Engineer: The binder, an antibody Fv, covers a surface of helices, strands and loops on the phosphocarrier protein HPr from Eubacterium.

The target sequence is: MKSFKHNIKDELGLHARPASVLATEAKKYSSKITVTANDKTVDGASMIGLMTMALKHGQEITINIEGDDEDNAYAGLQALCQESV

The starting heavy chain (HC) and light chain (LC) are: VH: EVQLQESGPSLVKPSQTLSLTCSVTGDSITRYYWSWIRKFPGNKLEYMGYIFSNESTTYHPSLKSRISITRDTSKNQYYLQLNSVTTEDTATYYCARYSYYYWGQGTSVTVSS VL: DIVLTQSPATLSVTPGDSVSLSCRASQSILDDLHWYQQKSHESPRLLIKYASKLLSGIPSRFSGSGSGTDFTLSINSVETEDFGMYFCQQEALEPYTFGGGTKLEIK

Co-folded model of the target and the binder:
């Protein structure tokens, strides 16, 4: 299992655009990817699930990654979050 | 290669607890998500729940009061317990590694007097 | 819960025919729809993830399309090994749910 923390940089929080970007990246991998915040965990590959979290600018999220390609997913998701989330 | 095998009773009486074991070879159950899925007569599939590598669990809301999924890492096994069964729990039970590339063969369970 | 309605319930065809199987969701699930095959006395087998992503090792005669609420699994030139049950599954929102299945059988 690989895991990292990220603080949401988007001034509007995890709205449709960054949620779509994150979910699209997560779908590239065979690993299971989840996002945890405020004691809630949702599938990172589900844009609908991500938006239900209603996360705001500056909130910390934990990205959990587990699967056969978890090293690639970790690198890709970490870079994506720094650029676009 | 990863292999999963269900074991447990094929007949359980109403009101009893159904207990099933999934034995895993070819990988460690301390990794991935490990699921229970059942298939009712008439070919309806139901996702029952899963256990994550940190032992956190997620259950189908209709089962939440009577389901438990646990594991024993020393045996590389994970378990389903379903309390207070009724004839409506008659099904074939599958264990599966989440992402669903690997499934057990399934075990048929009948709940009957 | 998100309800998936598969149609037809049974589809009778001759090997070599091309077929389409429908799955409709009770609300938009974007592309979070997966397709499984289950032959008699076997476990389910994942064919397609995310509406259209064909898994490695699955024959190219299988394809998937759709988004939102309407999804299609297509089999070009059905082979005798393709007969069995086909299920769609959504993973957009918990609880994850399956469709009722379509039985593909020999005419």

Analyst: Every structure and binding outcome here is predicted, not measured. Numbering is sequential along each chain. The HC loops meet target K32, T34 and the stretch from E66 to E70, while the LC loops cover target K27 and S46 to I48.

Engineer: LC Y50 rests against target K27. What does Y to R at position 50 do?

Analyst: Predicted binding is reduced, and the mutant has no reliable placement on the target. Arginine probably suits the positively charged lysine less well than an aromatic ring does.

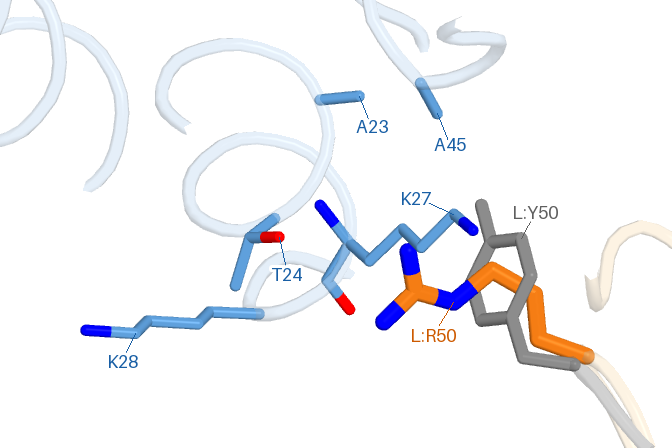
LC Y to R at position 50 is overlaid on the earlier pose near target K27 and K28, with the old side chain gray, the new one orange and target residues blue. Here and below, any dashes link polar atoms that lie close in one sampled model; the description keeps to bonds found in a majority of the models.

Engineer: Take HC Y to E at position 32 and Y to F at position 33. Y32 lies against target G67 and hydrogen-bonds to D68 and, through the backbone, E66. Y33 contacts target K32 and T34.

Analyst: This is a poorer predicted binder, with no dependable pose. Glutamate may be repelled by the acidic patch, though the hydroxyl lost at 33 could also matter.

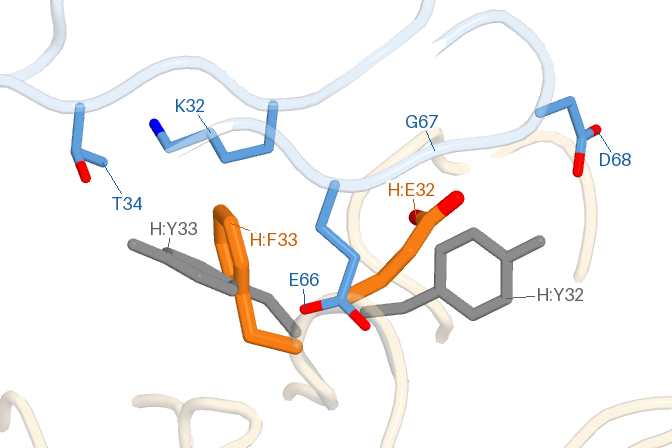
HC Y to E at position 32 and Y to F at position 33 are overlaid on the earlier pose near target K32, E66 and D68.

Engineer: What about HC Y to R at position 98 with LC L to T at position 30? The tyrosine leans on target K32, the leucine on M47 and I48.

Analyst: The mutant is expected to be a weaker binder, and its position is uncertain. Either like charges near target K32 or poorer coverage of the hydrophobic pair could be responsible.

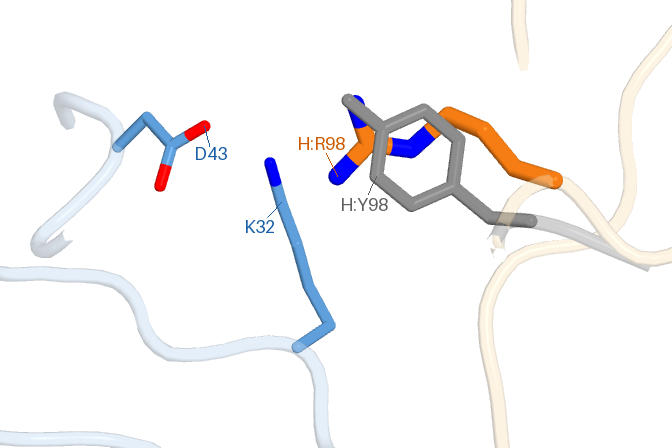
HC Y to R at position 98 is overlaid on the earlier pose beside target K32 and D43.

Engineer: Consider HC R to M at position 97 and LC Y to F at position 50. R97 has no consistent target contact, and Y50 touches target K27.

Analyst: Predicted binding is reduced, without a clear docking arrangement. The ring survives, so the missing hydroxyl or the missing arginine may be the cost.

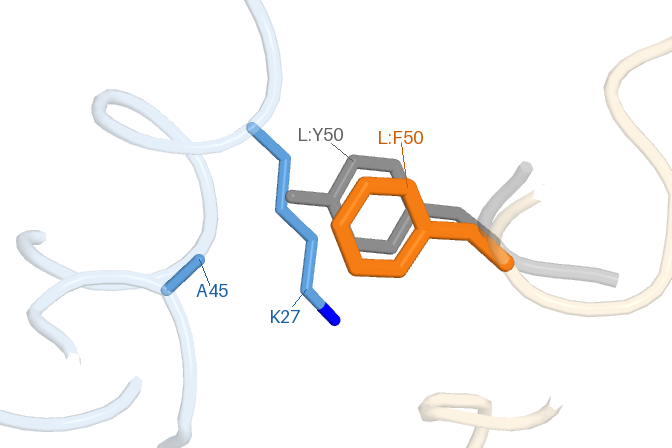
LC Y to F at position 50 appears with target K27 and A45.

Engineer: How about LC S to G at position 28 and E to Q at position 94? S28 grazes target I48, and E94 makes no lasting contact.

Analyst: Predicted binding is improved, making this the best design so far. G28 still grazes target I48, and Q94 brushes T41. HC R31 gains a salt bridge to target E66, and HC Y33 now contacts that glutamate too. These distant gains suggest a small shift in fit, which neither mutation can claim alone.

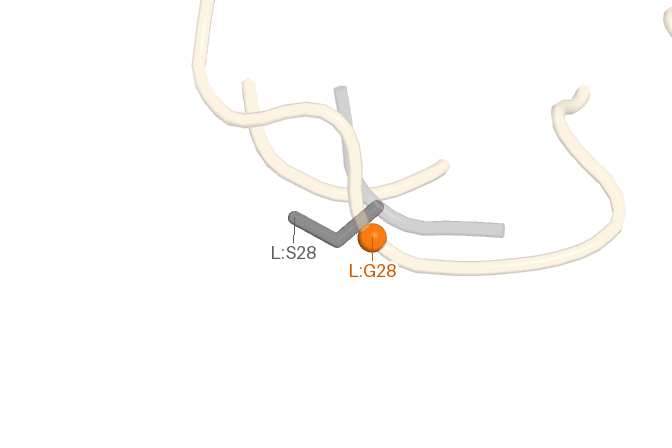
LC S to G at position 28 has no target residue near enough to draw.

Engineer: Keeping both, what does HC S to P at position 99 do? The serine only skims target S30.

Analyst: It is a much poorer predicted binder, with no convincing pose. Proline restricts the backbone and may distort the loop carrying HC Y98.

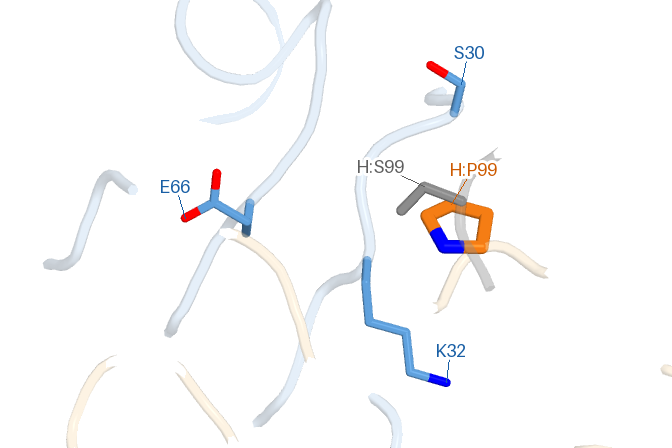
HC S to P at position 99 is overlaid on the earlier pose near target S30, K32 and E66.

Engineer: Take HC N to S at position 54 with LC L to F at position 30. N54 sits against target M1, and L30 against M47 and I48.

Analyst: Predicted binding is sharply reduced, and the complex is poorly defined. Shortening HC 54 may remove useful contact, but this pair doesn't separate the two effects.

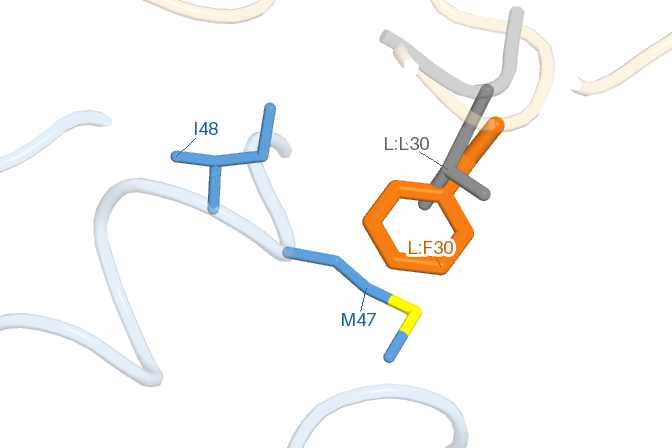
LC L to F at position 30 appears beside target M47 and I48.

Engineer: HC E55 makes no regular contact with the target. What about E to G at position 55?

Analyst: The mutant is expected to be a far weaker binder, with no trustworthy placement. The contacts don't explain this, though glycine might loosen the loop.

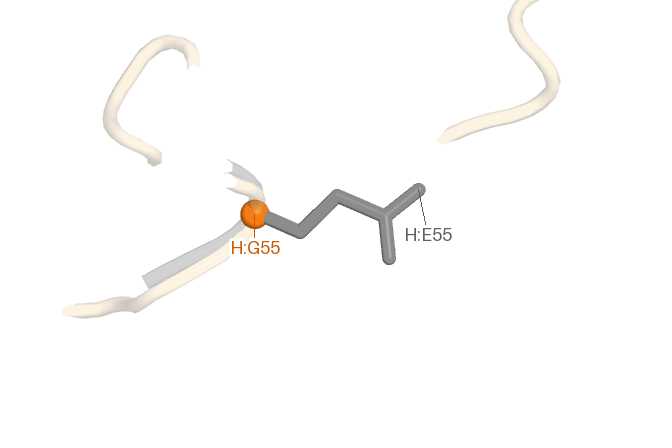
HC E to G at position 55 has no target residue within drawing range.

Engineer: HC T30 also lacks a steady contact. What about T to N at position 30?

Analyst: Predicted binding is essentially unchanged, so threonine stays. Asparagine finds no stable partner either, which fits a neutral swap of small polar residues.

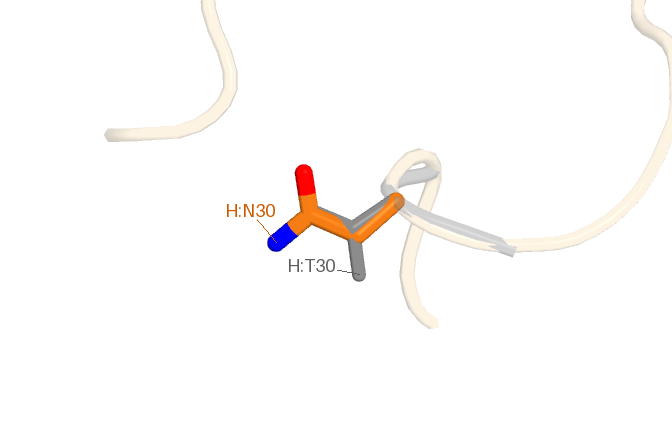
HC T to N at position 30 is shown with no target residue nearby.

Engineer: Consider HC Y to Q at position 33 and LC E to N at position 91. Y33 now contacts target K32, T34 and E66, hydrogen-bonding to T34. E91 sits near the like charge of target D43.

Analyst: This is a far poorer predicted binder, and its docking is unresolved. Losing the broad tyrosine ring may outweigh any relief of repulsion, or LC E91 may have a role the contacts miss.

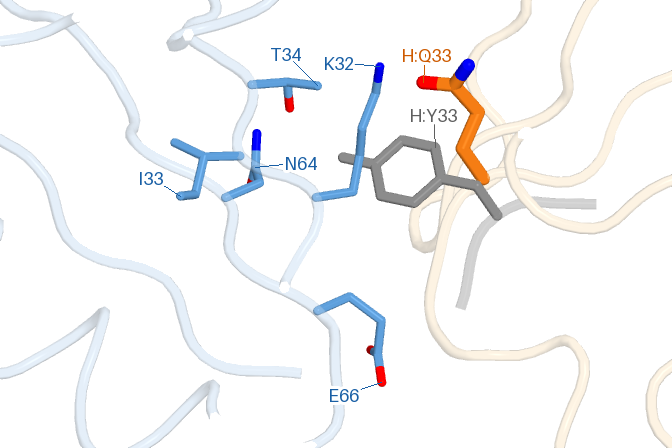
HC Y to Q at position 33 is overlaid on the earlier pose near target K32, T34 and E66.

Engineer: What about HC Y to F at position 50 and Y to H at position 100? Y50 lightly touches target T34 and T41, while Y100 has no persistent contact.

Analyst: Predicted binding is greatly reduced, and no reliable pose emerges. Such sparse contacts don't account for it; either tyrosine might support the binding loops.

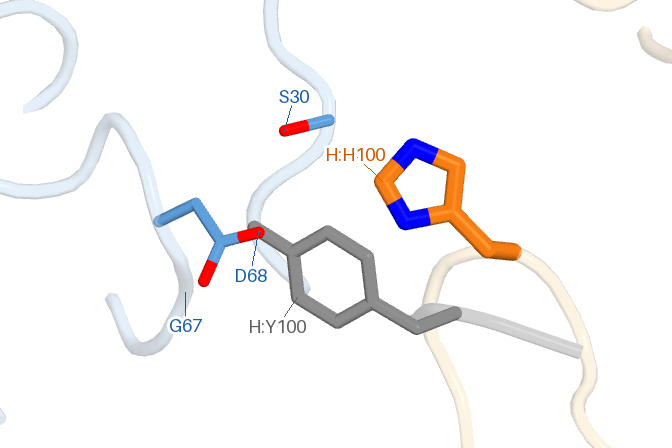
HC Y to H at position 100 appears with target S30, G67 and D68.

Engineer: HC F52 presses against target M1, N64 and E66. What does F to S at position 52 do?

Analyst: The mutant is expected to be a stronger binder and becomes the best design so far. Serine only brushes target E66, and HC R31 loses its salt bridge to that residue. Fewer contacts don't explain a gain, but a small polar group may suit the glutamate's surroundings better than a bulky ring.

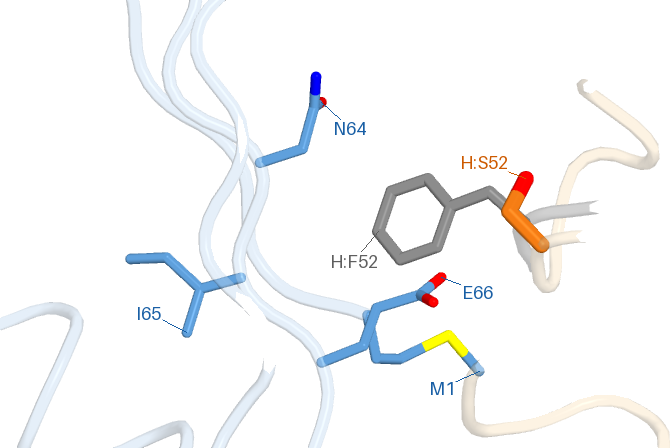
HC F to S at position 52 appears with target M1, N64 and E66.

Engineer: From there, take HC Y to E at position 98 and LC D to G at position 31. Y98 rests on target K32, and D31 forms a salt bridge with target K27.

Analyst: It is a much poorer predicted binder. E98 makes a salt bridge to target K32, but G31 loses hold of the target, and LC L93 no longer contacts target I48. The new charge pair apparently cannot offset losing the ring and the LC contacts.

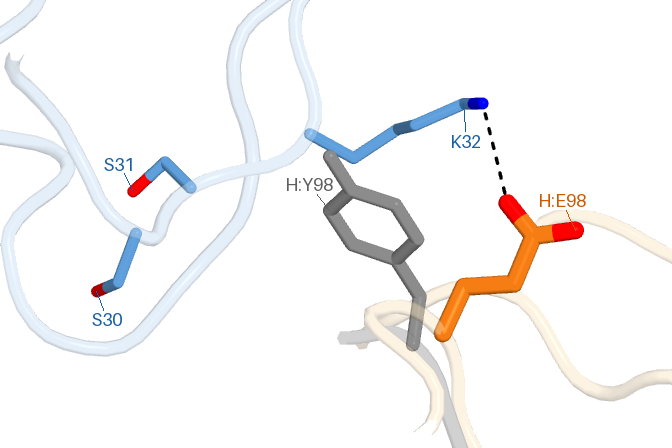
HC Y to E at position 98 appears with target S30, S31 and K32.

Engineer: How about LC Y to N at position 50 and E to S at position 91? They sit by target K27 and D43, respectively.

Analyst: Predicted binding is heavily reduced, and the placement is unclear. Asparagine probably covers the lysine poorly, although the mutation at 91 may contribute.

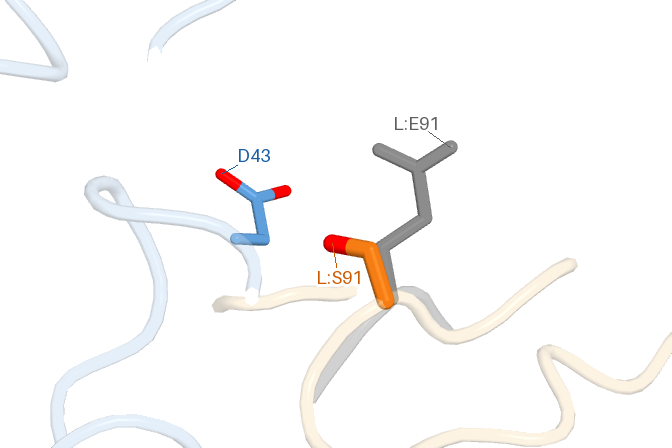
LC E to S at position 91 appears beside target D43.

Engineer: What if HC T to N at position 30 joins LC L to F at position 30? The threonine has no steady partner, and the leucine covers target M47 and I48.

Analyst: This is a better predicted binder and the new best design so far. N30 grazes target E66, while F30 lies against target M47 and I48, perhaps covering them more fully. The asparagine was neutral earlier, which points toward phenylalanine, but neither is isolated in this background. The earlier loss with F30 may therefore reflect its partner mutation at HC 54, or the phenylalanine then at HC 52.

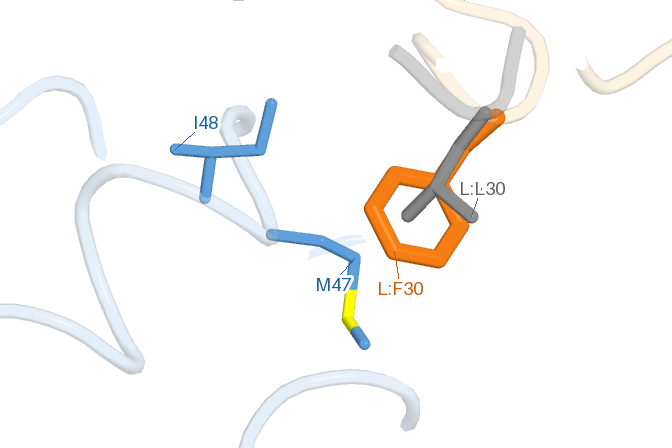
LC L to F at position 30 is drawn with target M47 and I48.

Engineer: With those kept, consider LC D to N at position 32 and Y to L at position 50. D32 forms a salt bridge with target K27, and Y50 lies against it.

Analyst: The mutant is expected to be a much weaker binder, with no credible pose. Removing both a countercharge and a ring likely weakens the hold on that lysine.

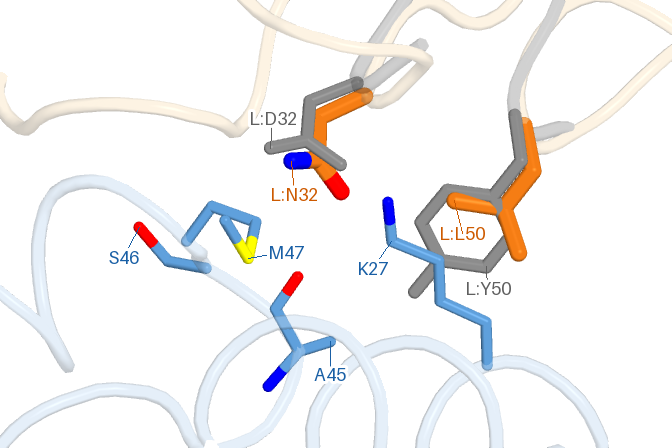
LC D to N at position 32 and Y to L at position 50 are overlaid on the earlier pose near target K27 and A45.

Engineer: Which design is best overall?

Analyst: The one with HC N30 and S52 and LC G28, F30 and Q94. It is a far better predicted binder than the start, although confidence in its interface is only moderate.

Its sequences are: VH: EVQLQESGPSLVKPSQTLSLTCSVTGDSINRYYWSWIRKFPGNKLEYMGYISSNESTTYHPSLKSRISITRDTSKNQYYLQLNSVTTEDTATYYCARYSYYYWGQGTSVTVSS VL: DIVLTQSPATLSVTPGDSVSLSCRASQGIFDDLHWYQQKSHESPRLLIKYASKLLSGIPSRFSGSGSGTDFTLSINSVETEDFGMYFCQQEALQPYTFGGGTKLEIK

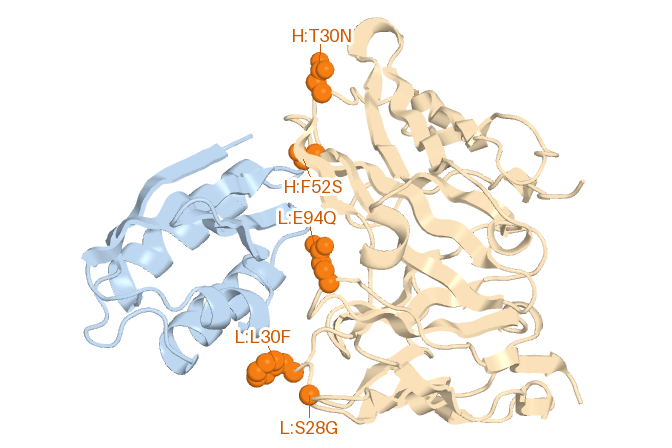
The final complex shows the target in pale blue, the binder in pale orange and side chains that differ from the start as orange spheres.

Engineer: What does this target want from a binder?

Analyst: The predictions favor surrounding target K27 with acidic LC D31 and D32 and aromatic LC Y50, while LC K53 hydrogen-bonds to its backbone. Target M47 and I48 suit hydrophobic side chains, with LC F30 on both and L93 on I48. The backbone of LC A92 hydrogen-bonds to target S46.

Target K32 is best met by HC Y33 and Y98. The acidic stretch suits positive charges and hydrogen bonds: HC R31 pairs with target E70, HC R97 and Y32 with D68, and HC S53 with E66. At HC 52, small serine is favored over phenylalanine.

The predictions argue against arginine at LC 50, proline at HC 99 and glycine at HC 55. They also discourage replacing the interface tyrosines or the aspartates around target K27, though most of that evidence comes from paired mutations.